Biochemist: The target is a phage antirepressor KilAC domain-containing protein from Bacteroidales, possibly just one domain of it, and the binder is a nanobody.

Target: MKQKNEFNVPPPSEVGTRELRKEIQKMKRDNRFLRMRLATNMARKQVLQDTLRNTAALVRQVGQTPVVNAADATSKTMYGLTACARSCGTSLGRLNKWLQYEGVMHREGDLWVIDEPYQDKDYFFYLFGLRNCFSRLYLRVTPKGLELIREILTRHPIEIRYFKKTKNN

Starting nanobody: QVQLVESGGGLVQAGGTLKLSCAASGSTFNIVSMAWYRQAPGKQRELVASIFFNGNANYADSVKGRFTISKDNAENTLYLRMNSLKPEDTAVYYCKALRLIDYRLKGYWGQGTQVTVSS

Folding the sequences together gives this model.
Amino acid sequence: MKQKNEFNVPPPSEVGTRELRKEIQKMKRDNRFLRMRLATNMARKQVLQDTLRNTAALVRQVGQTPVVNAADATSKTMYGLTACARSCGTSLGRLNKWLQYEGVMHREGDLWVIDEPYQDKDYFFYLFGLRNCFSRLYLRVTPKGLELIREILTRHPIEIRYFKKTKNN
Amino acid sequence: QVQLVESGGGLVQAGGTLKLSCAASGSTFNIVSMAWYRQAPGKQRELVASIFFNGNANYADSVKGRFTISKDNAENTLYLRMNSLKPEDTAVYYCKALRLIDYRLKGYWGQGTQVTVSS
């Protein structure tokens, strides 16, 4: 098909055997060089792929150092929603209900999503964490965010009445 | 940024099956959640199903057992397989992605694909 053998070599009297041998040797060298370059590039590709995979795995395993080193925070200046609820004299469930009603956040699957008016205001941040081989995304509240939460809850006398009742015990 | 393109919508008889696709392109490496929403005429947009990057899926009660959300991470494509379709499932279906940027979530929406279920 391609040739009656692997190579369609013309008769020696037409081309000259010496010139054909030189061309074949050149092609062999070029092929060897290209094969070496291909192997090198495949090895480089594998290293880059492994690096990307390891970096992605690291991001999933641990949350990054909190953004909180920006100006206003230490590791102790961020609160979970449960701690915010206790600080305000209410339950986590009630806090979540009021934040949802007030348009601060909404639920999307397993995630609380902060709504646009409260983004980029230094109230809330999301941190990656690893728990039992599962990556999780944790919502954290800054002191500024806690003050927002207190302000929102002041609009709902049921929360104030509950807090007063607990204190009078 | 992230671009989302939905496909696979159409007209189907009640009891039928459709498979929606959402191809994500752009800066997709930090997408932490993807979801399907739908909006019927005269109604608010509602969450249908979501999938977190660890594989956890959640469904609205109205579609549990009938719809299956899945994601092909290699193709950056979100799917919604809809079985046992009802006329009530008629809506425009939207793909949504959440990117984590600077410890904050930013949402991106597709333009939607129409699903019509005739009785």

Numbering each chain sequentially, without an antibody scheme, where is the site?

Structural biologist: The nanobody sits on strands and loops that mix acidic target residues, such as E108 and D120, with hydrophobic ones, such as F125, F128 and L137. Structures and binding changes alike are computed predictions, not laboratory measurements.

Biochemist: Does F53E+K96T favour binding or disfavour it?

Structural biologist: It is predicted to disfavour it. In CDR2, F53 rests against target F128 and S135, while glutamate finds no lasting partner. In CDR3, K96 gives up its salt bridge to target E108, and threonine meets target R60 in a different pose. Either loss could be responsible.

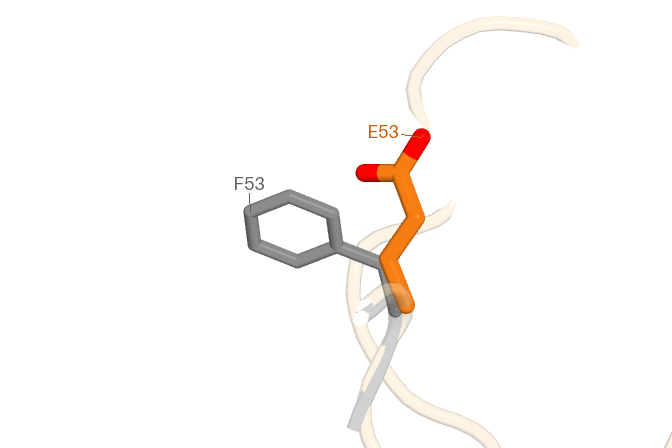
F53E, with no target residue near enough to draw; close-ups show the old side chain gray, the new one orange and target residues blue. Here and below, any dashes link polar atoms that lie close in one sampled model; the description keeps to bonds found in a majority of the models.

Biochemist: How would binding shift if the starting nanobody took on Y103L?

Structural biologist: It would likely weaken greatly. Y103 in CDR3 lies against target F125 and L127 and forms a backbone-to-backbone hydrogen bond with Y126. The mutant cannot be placed reliably, so the ring may help seat the loop in this sequence.

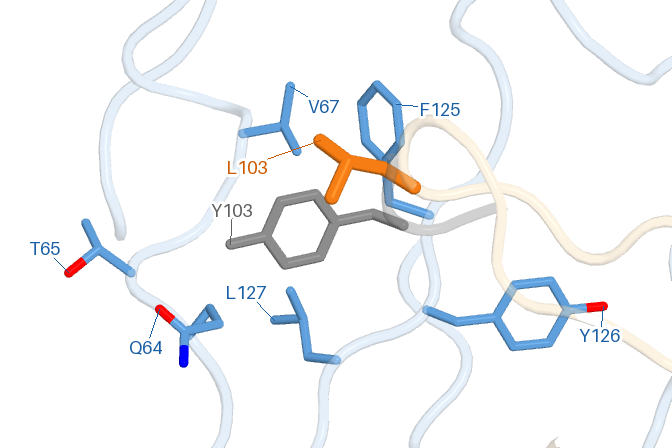
Y103L overlaid on the earlier pose, near target F125, Y126 and L127.

Biochemist: Does S50H+R104N make a better or a worse binder?

Structural biologist: A far worse one, by prediction. S50 in CDR2 grazes target E108 and G109, while R104 in CDR3 forms salt bridges with target D120 and D122. No convincing pose emerges for the mutant. Histidine may crowd the interface, or the lost charge may matter.

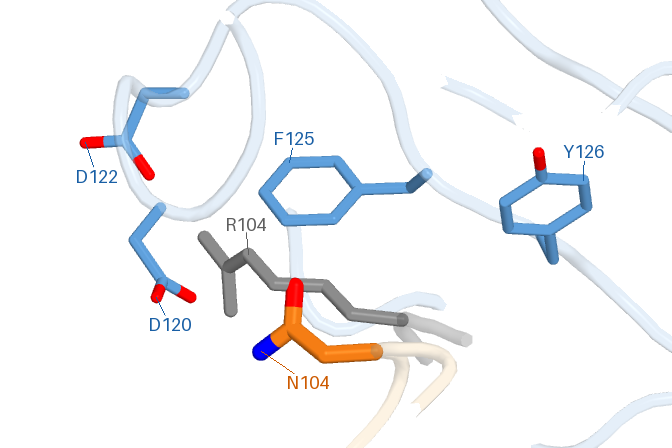
R104N overlaid on the earlier pose, near target D120, D122 and F125.

Biochemist: Rate V32L+S50A: helps, hurts, or neutral?

Structural biologist: It hurts badly in the model. V32 in CDR1 contacts target L137, and the mutant has no dependable placement. Leucine adds bulk and alanine removes a hydroxyl, but their effects cannot be separated.

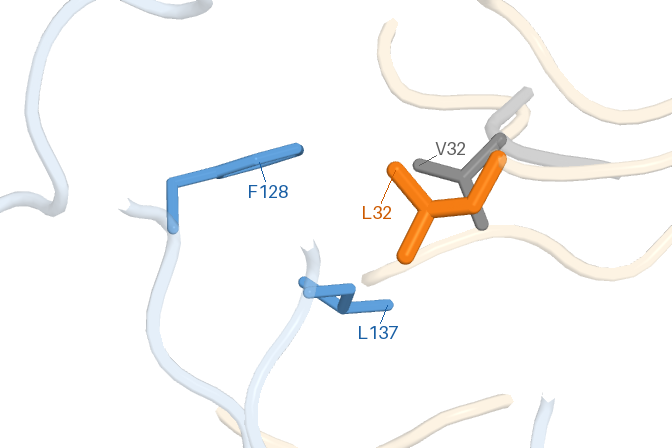
V32L overlaid on the earlier pose, near target F128 and L137.

Biochemist: Could S33K cost the binder some grip?

Structural biologist: Yes, the predicted grip loosens sharply. S33 in CDR1 just brushes target E108. Lysine offers a complementary charge, yet the pose becomes uncertain, perhaps because a long side chain does not fit.

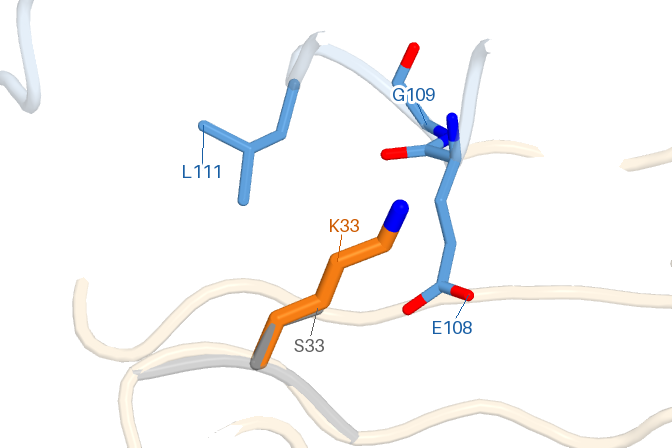
S33K overlaid on the earlier pose, near target E108, G109 and L111.

Biochemist: Is F29M favourable or unfavourable?

Structural biologist: Favourable, as predicted, making this the best design so far and the base for further mutations. F29 in CDR1 has no persistent target contact, whereas methionine reaches A57 on a target helix. Its flexible, nonpolar chain may settle there more easily than a rigid ring.

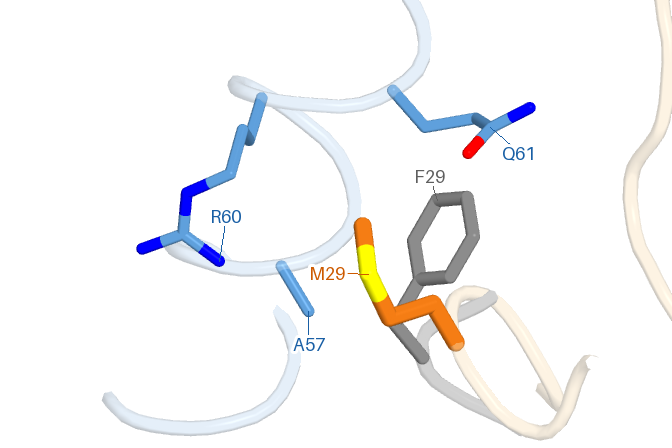
F29M with target A57, R60 and Q61.

Biochemist: How would binding shift on adding F53N?

Structural biologist: It is not expected to shift much, so F53 stays. In the best design so far, that ring touches target N54, L58, F128 and S135. Asparagine only skims the last two, the pose moves, and binder V32 loses target L58. The contacts do not explain why this costs so little.

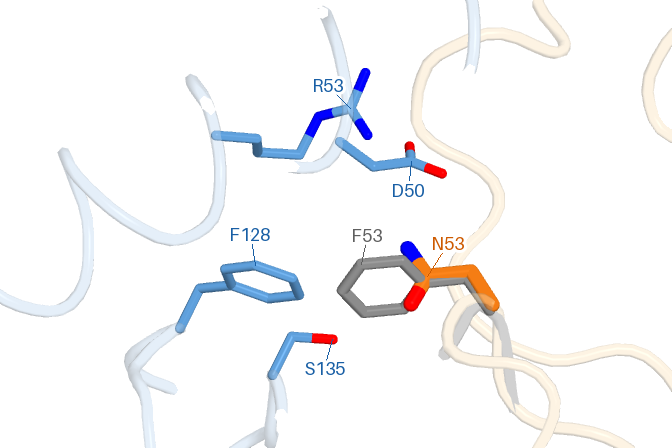
F53N with target D50, R53, F128 and S135.

Biochemist: Is the binder better or worse with M29L?

Structural biologist: Neither; its predicted binding stays comparable, and M29 is kept. Leucine has no steady hold on target A57, which suggests that this contact alone does not explain methionine's advantage over phenylalanine.

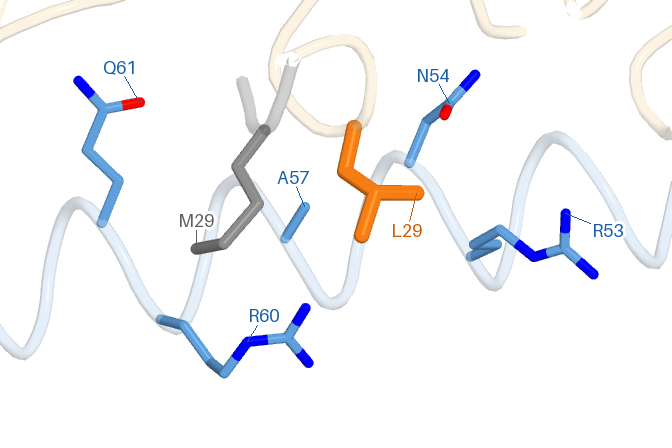
M29L with target A57, R60 and Q61.

Biochemist: Does F52Y+K96H help, hurt, or do neither?

Structural biologist: It hurts predicted binding severely. F52 in CDR2 leans on target L137, and binder K96 pairs with target E108. The mutant finds no reliable pose. Mostly uncharged histidine would replace that salt bridge poorly, though tyrosine's hydroxyl could also interfere.

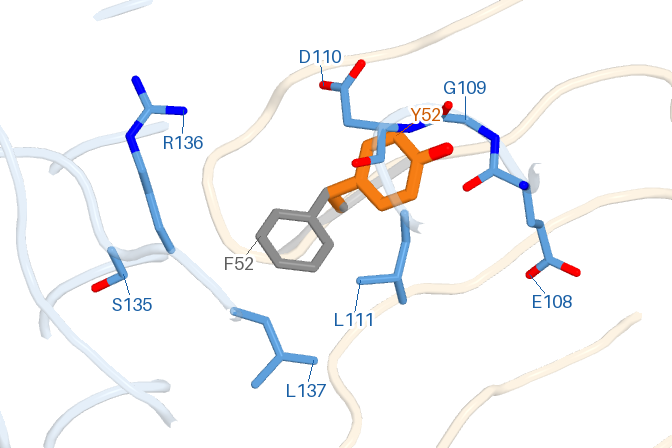
F52Y overlaid on the earlier pose, near target D110, L111 and L137.

Biochemist: Could V32N loosen the grip?

Structural biologist: Yes, the modelled grip loosens greatly. Valine touches target L58 and L137; asparagine keeps only L137, although binder Y37 gains a hydrogen bond to target H106. A polar amide probably sits poorly between two leucines.

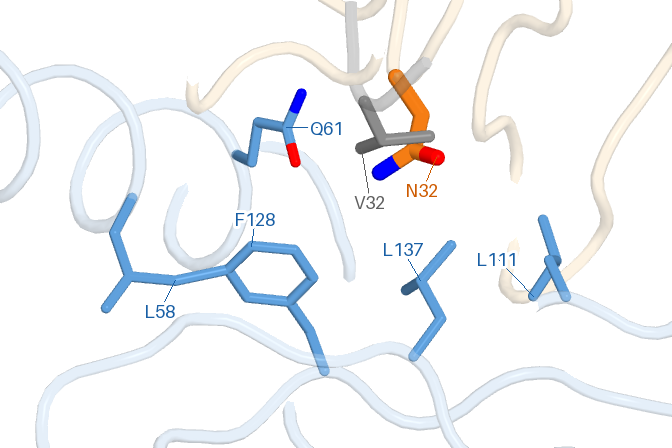
V32N with target L58, F128 and L137.

Biochemist: Does S33D favour binding or disfavour it?

Structural biologist: It strongly disfavours it in the prediction. Serine's light touch on target E108 disappears, and aspartate has no stable partner in the altered pose. Charge repulsion is plausible, but lysine also fares badly, so this position may need something small and neutral.

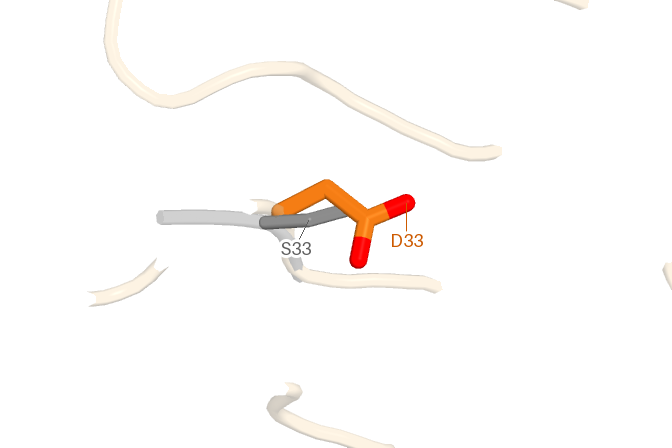
S33D, with no target residue near enough to draw.

Biochemist: How would binding respond to F52T?

Structural biologist: It would probably not shift, by this prediction, and F52 stays. The ring's contact with target L137 gives way to a glancing one with D110, and binder L105 loses target L111. Those contacts seem dispensable here.

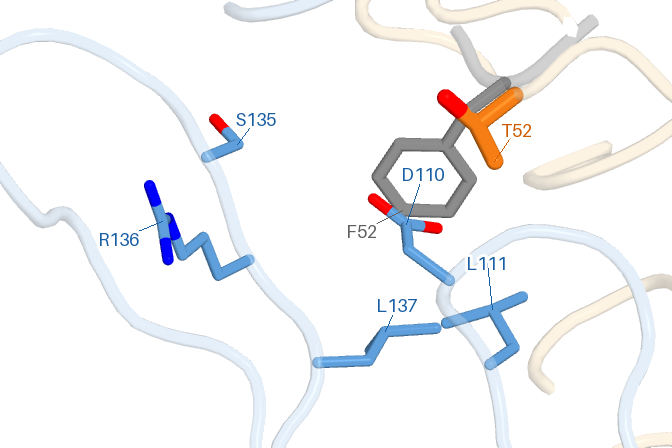
F52T with target D110, L111 and L137.

Biochemist: Does Y103W give a better or a worse binder?

Structural biologist: A worse one, as modelled. Tryptophan keeps the contact with target F125 and the backbone bond to Y126, but trades L127 for V67. The larger ring may fit less comfortably.

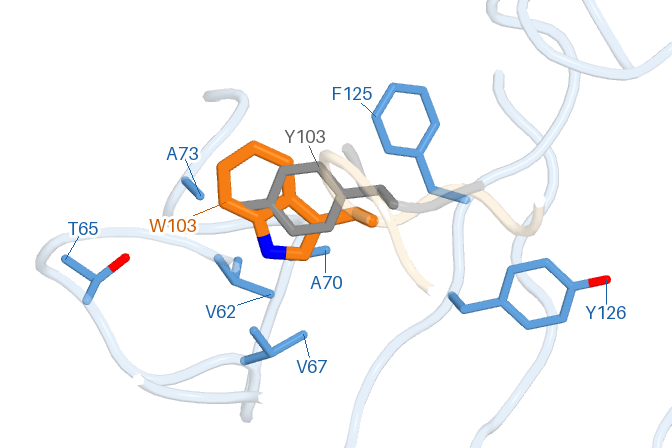
Y103W with target V67, F125 and Y126.

Biochemist: Rate Y103L+R104Q: helps, hurts, or neutral?

Structural biologist: It helps predicted binding, and both mutations join F29M in the best design so far. Leucine keeps target F125 and the Y126 backbone bond, exchanging L127 for the nonpolar helix residues V62 and V67. Glutamine gives up arginine's salt bridge to target D122 but hydrogen-bonds to the backbones of D120 and F124. Binder K106 also gains a salt bridge to target D120.

Y103L alone is predicted to be very damaging in the starting nanobody, so leucine's value apparently depends on R104Q, F29M or both.

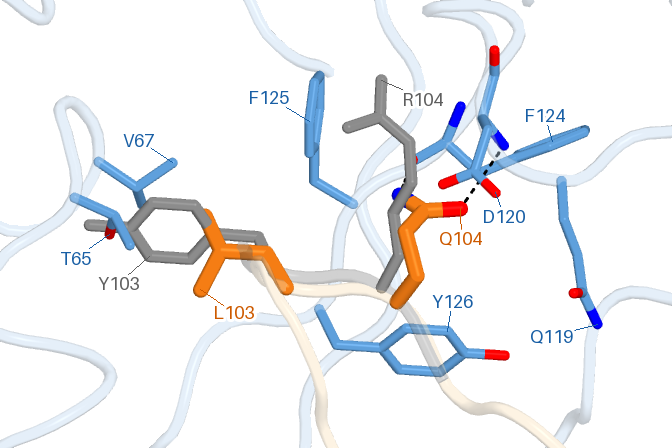
Y103L+R104Q with target V67, D120, F124, F125 and Y126.

Biochemist: Could F53L+L100D cost that design some grip?

Structural biologist: Yes, a great deal of its predicted grip. Binder F53 now spans target T51, T55, L58, F128 and S135, and L100 in CDR3 also meets L58. The mutant has no trustworthy pose. Since position 53 tolerates asparagine in an earlier design, I suspect the charge beside target L58, but neither mutation is isolated.

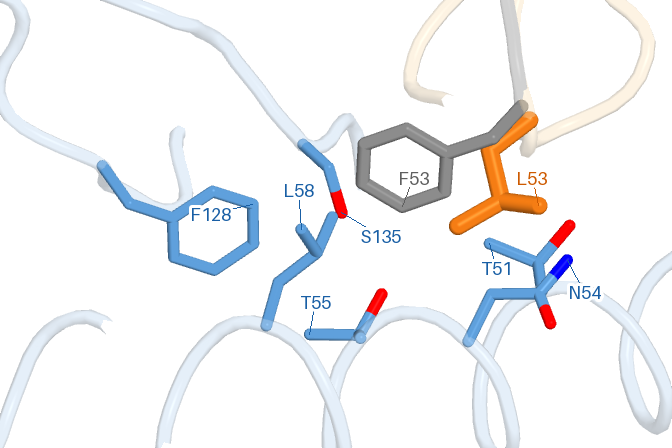
F53L overlaid on the earlier pose, near target T51, T55, L58 and F128.

Biochemist: Is L103E favourable or unfavourable?

Structural biologist: Highly unfavourable, according to the model. Leucine nestles against target V62, V67 and F125, while the mutant cannot be positioned with confidence. Burying a carboxylate in that greasy patch is probably costly.

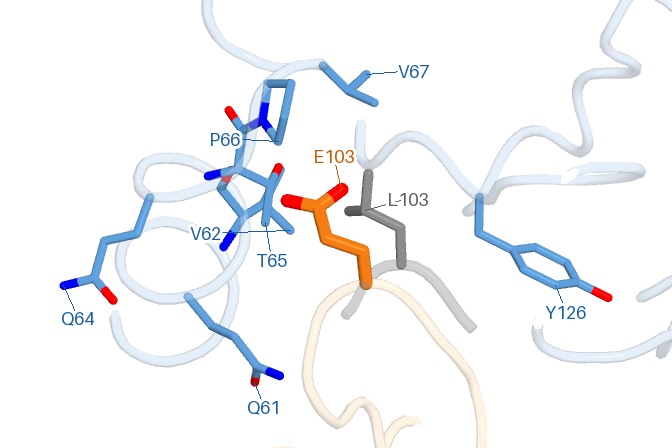
L103E overlaid on the earlier pose, near target V62, V67 and Y126.

Biochemist: Which design is best overall?

Structural biologist: The one with F29M+Y103L+R104Q. It is predicted to bind far better than the start, with moderate confidence in its interface.

Final nanobody: QVQLVESGGGLVQAGGTLKLSCAASGSTMNIVSMAWYRQAPGKQRELVASIFFNGNANYADSVKGRFTISKDNAENTLYLRMNSLKPEDTAVYYCKALRLIDLQLKGYWGQGTQVTVSS

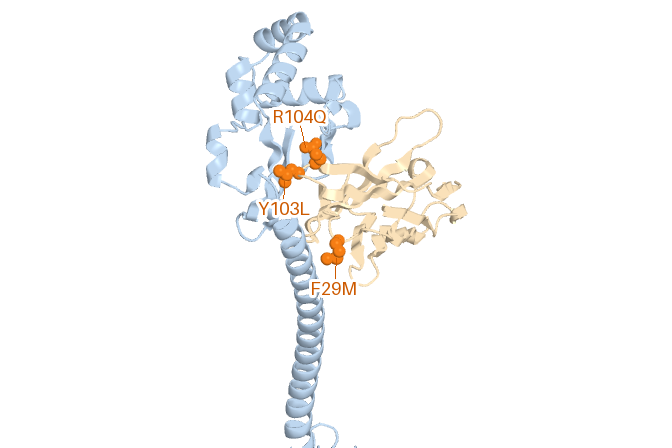
The final complex, with the target pale blue, the binder pale orange and the side chains of F29M, Y103L and R104Q as orange spheres.

Biochemist: What does this target want from a binder?

Structural biologist: The predictions favour nonpolar contacts across its helices and strands: binder V32 against target L58 and L137, L100 against L58, and L103 against V62, V67 and F125. That last leucine is favoured alongside binder M29 and Q104, whose amide can bond to the target backbone. The target's acids take polar partners, with binder Y37 and K96 at E108, and K106 at D120.

In the binder, methionine or leucine suits position 29, and serine suits 33. The rings at 52 and 53 make contacts, yet threonine and asparagine, respectively, do about as well in an earlier design. The predictions argue against either charge at 33, asparagine at 32, and glutamate or tryptophan at 103. Paired mutations also caution, less directly, against replacing K96, altering S50 or putting an acid at 100.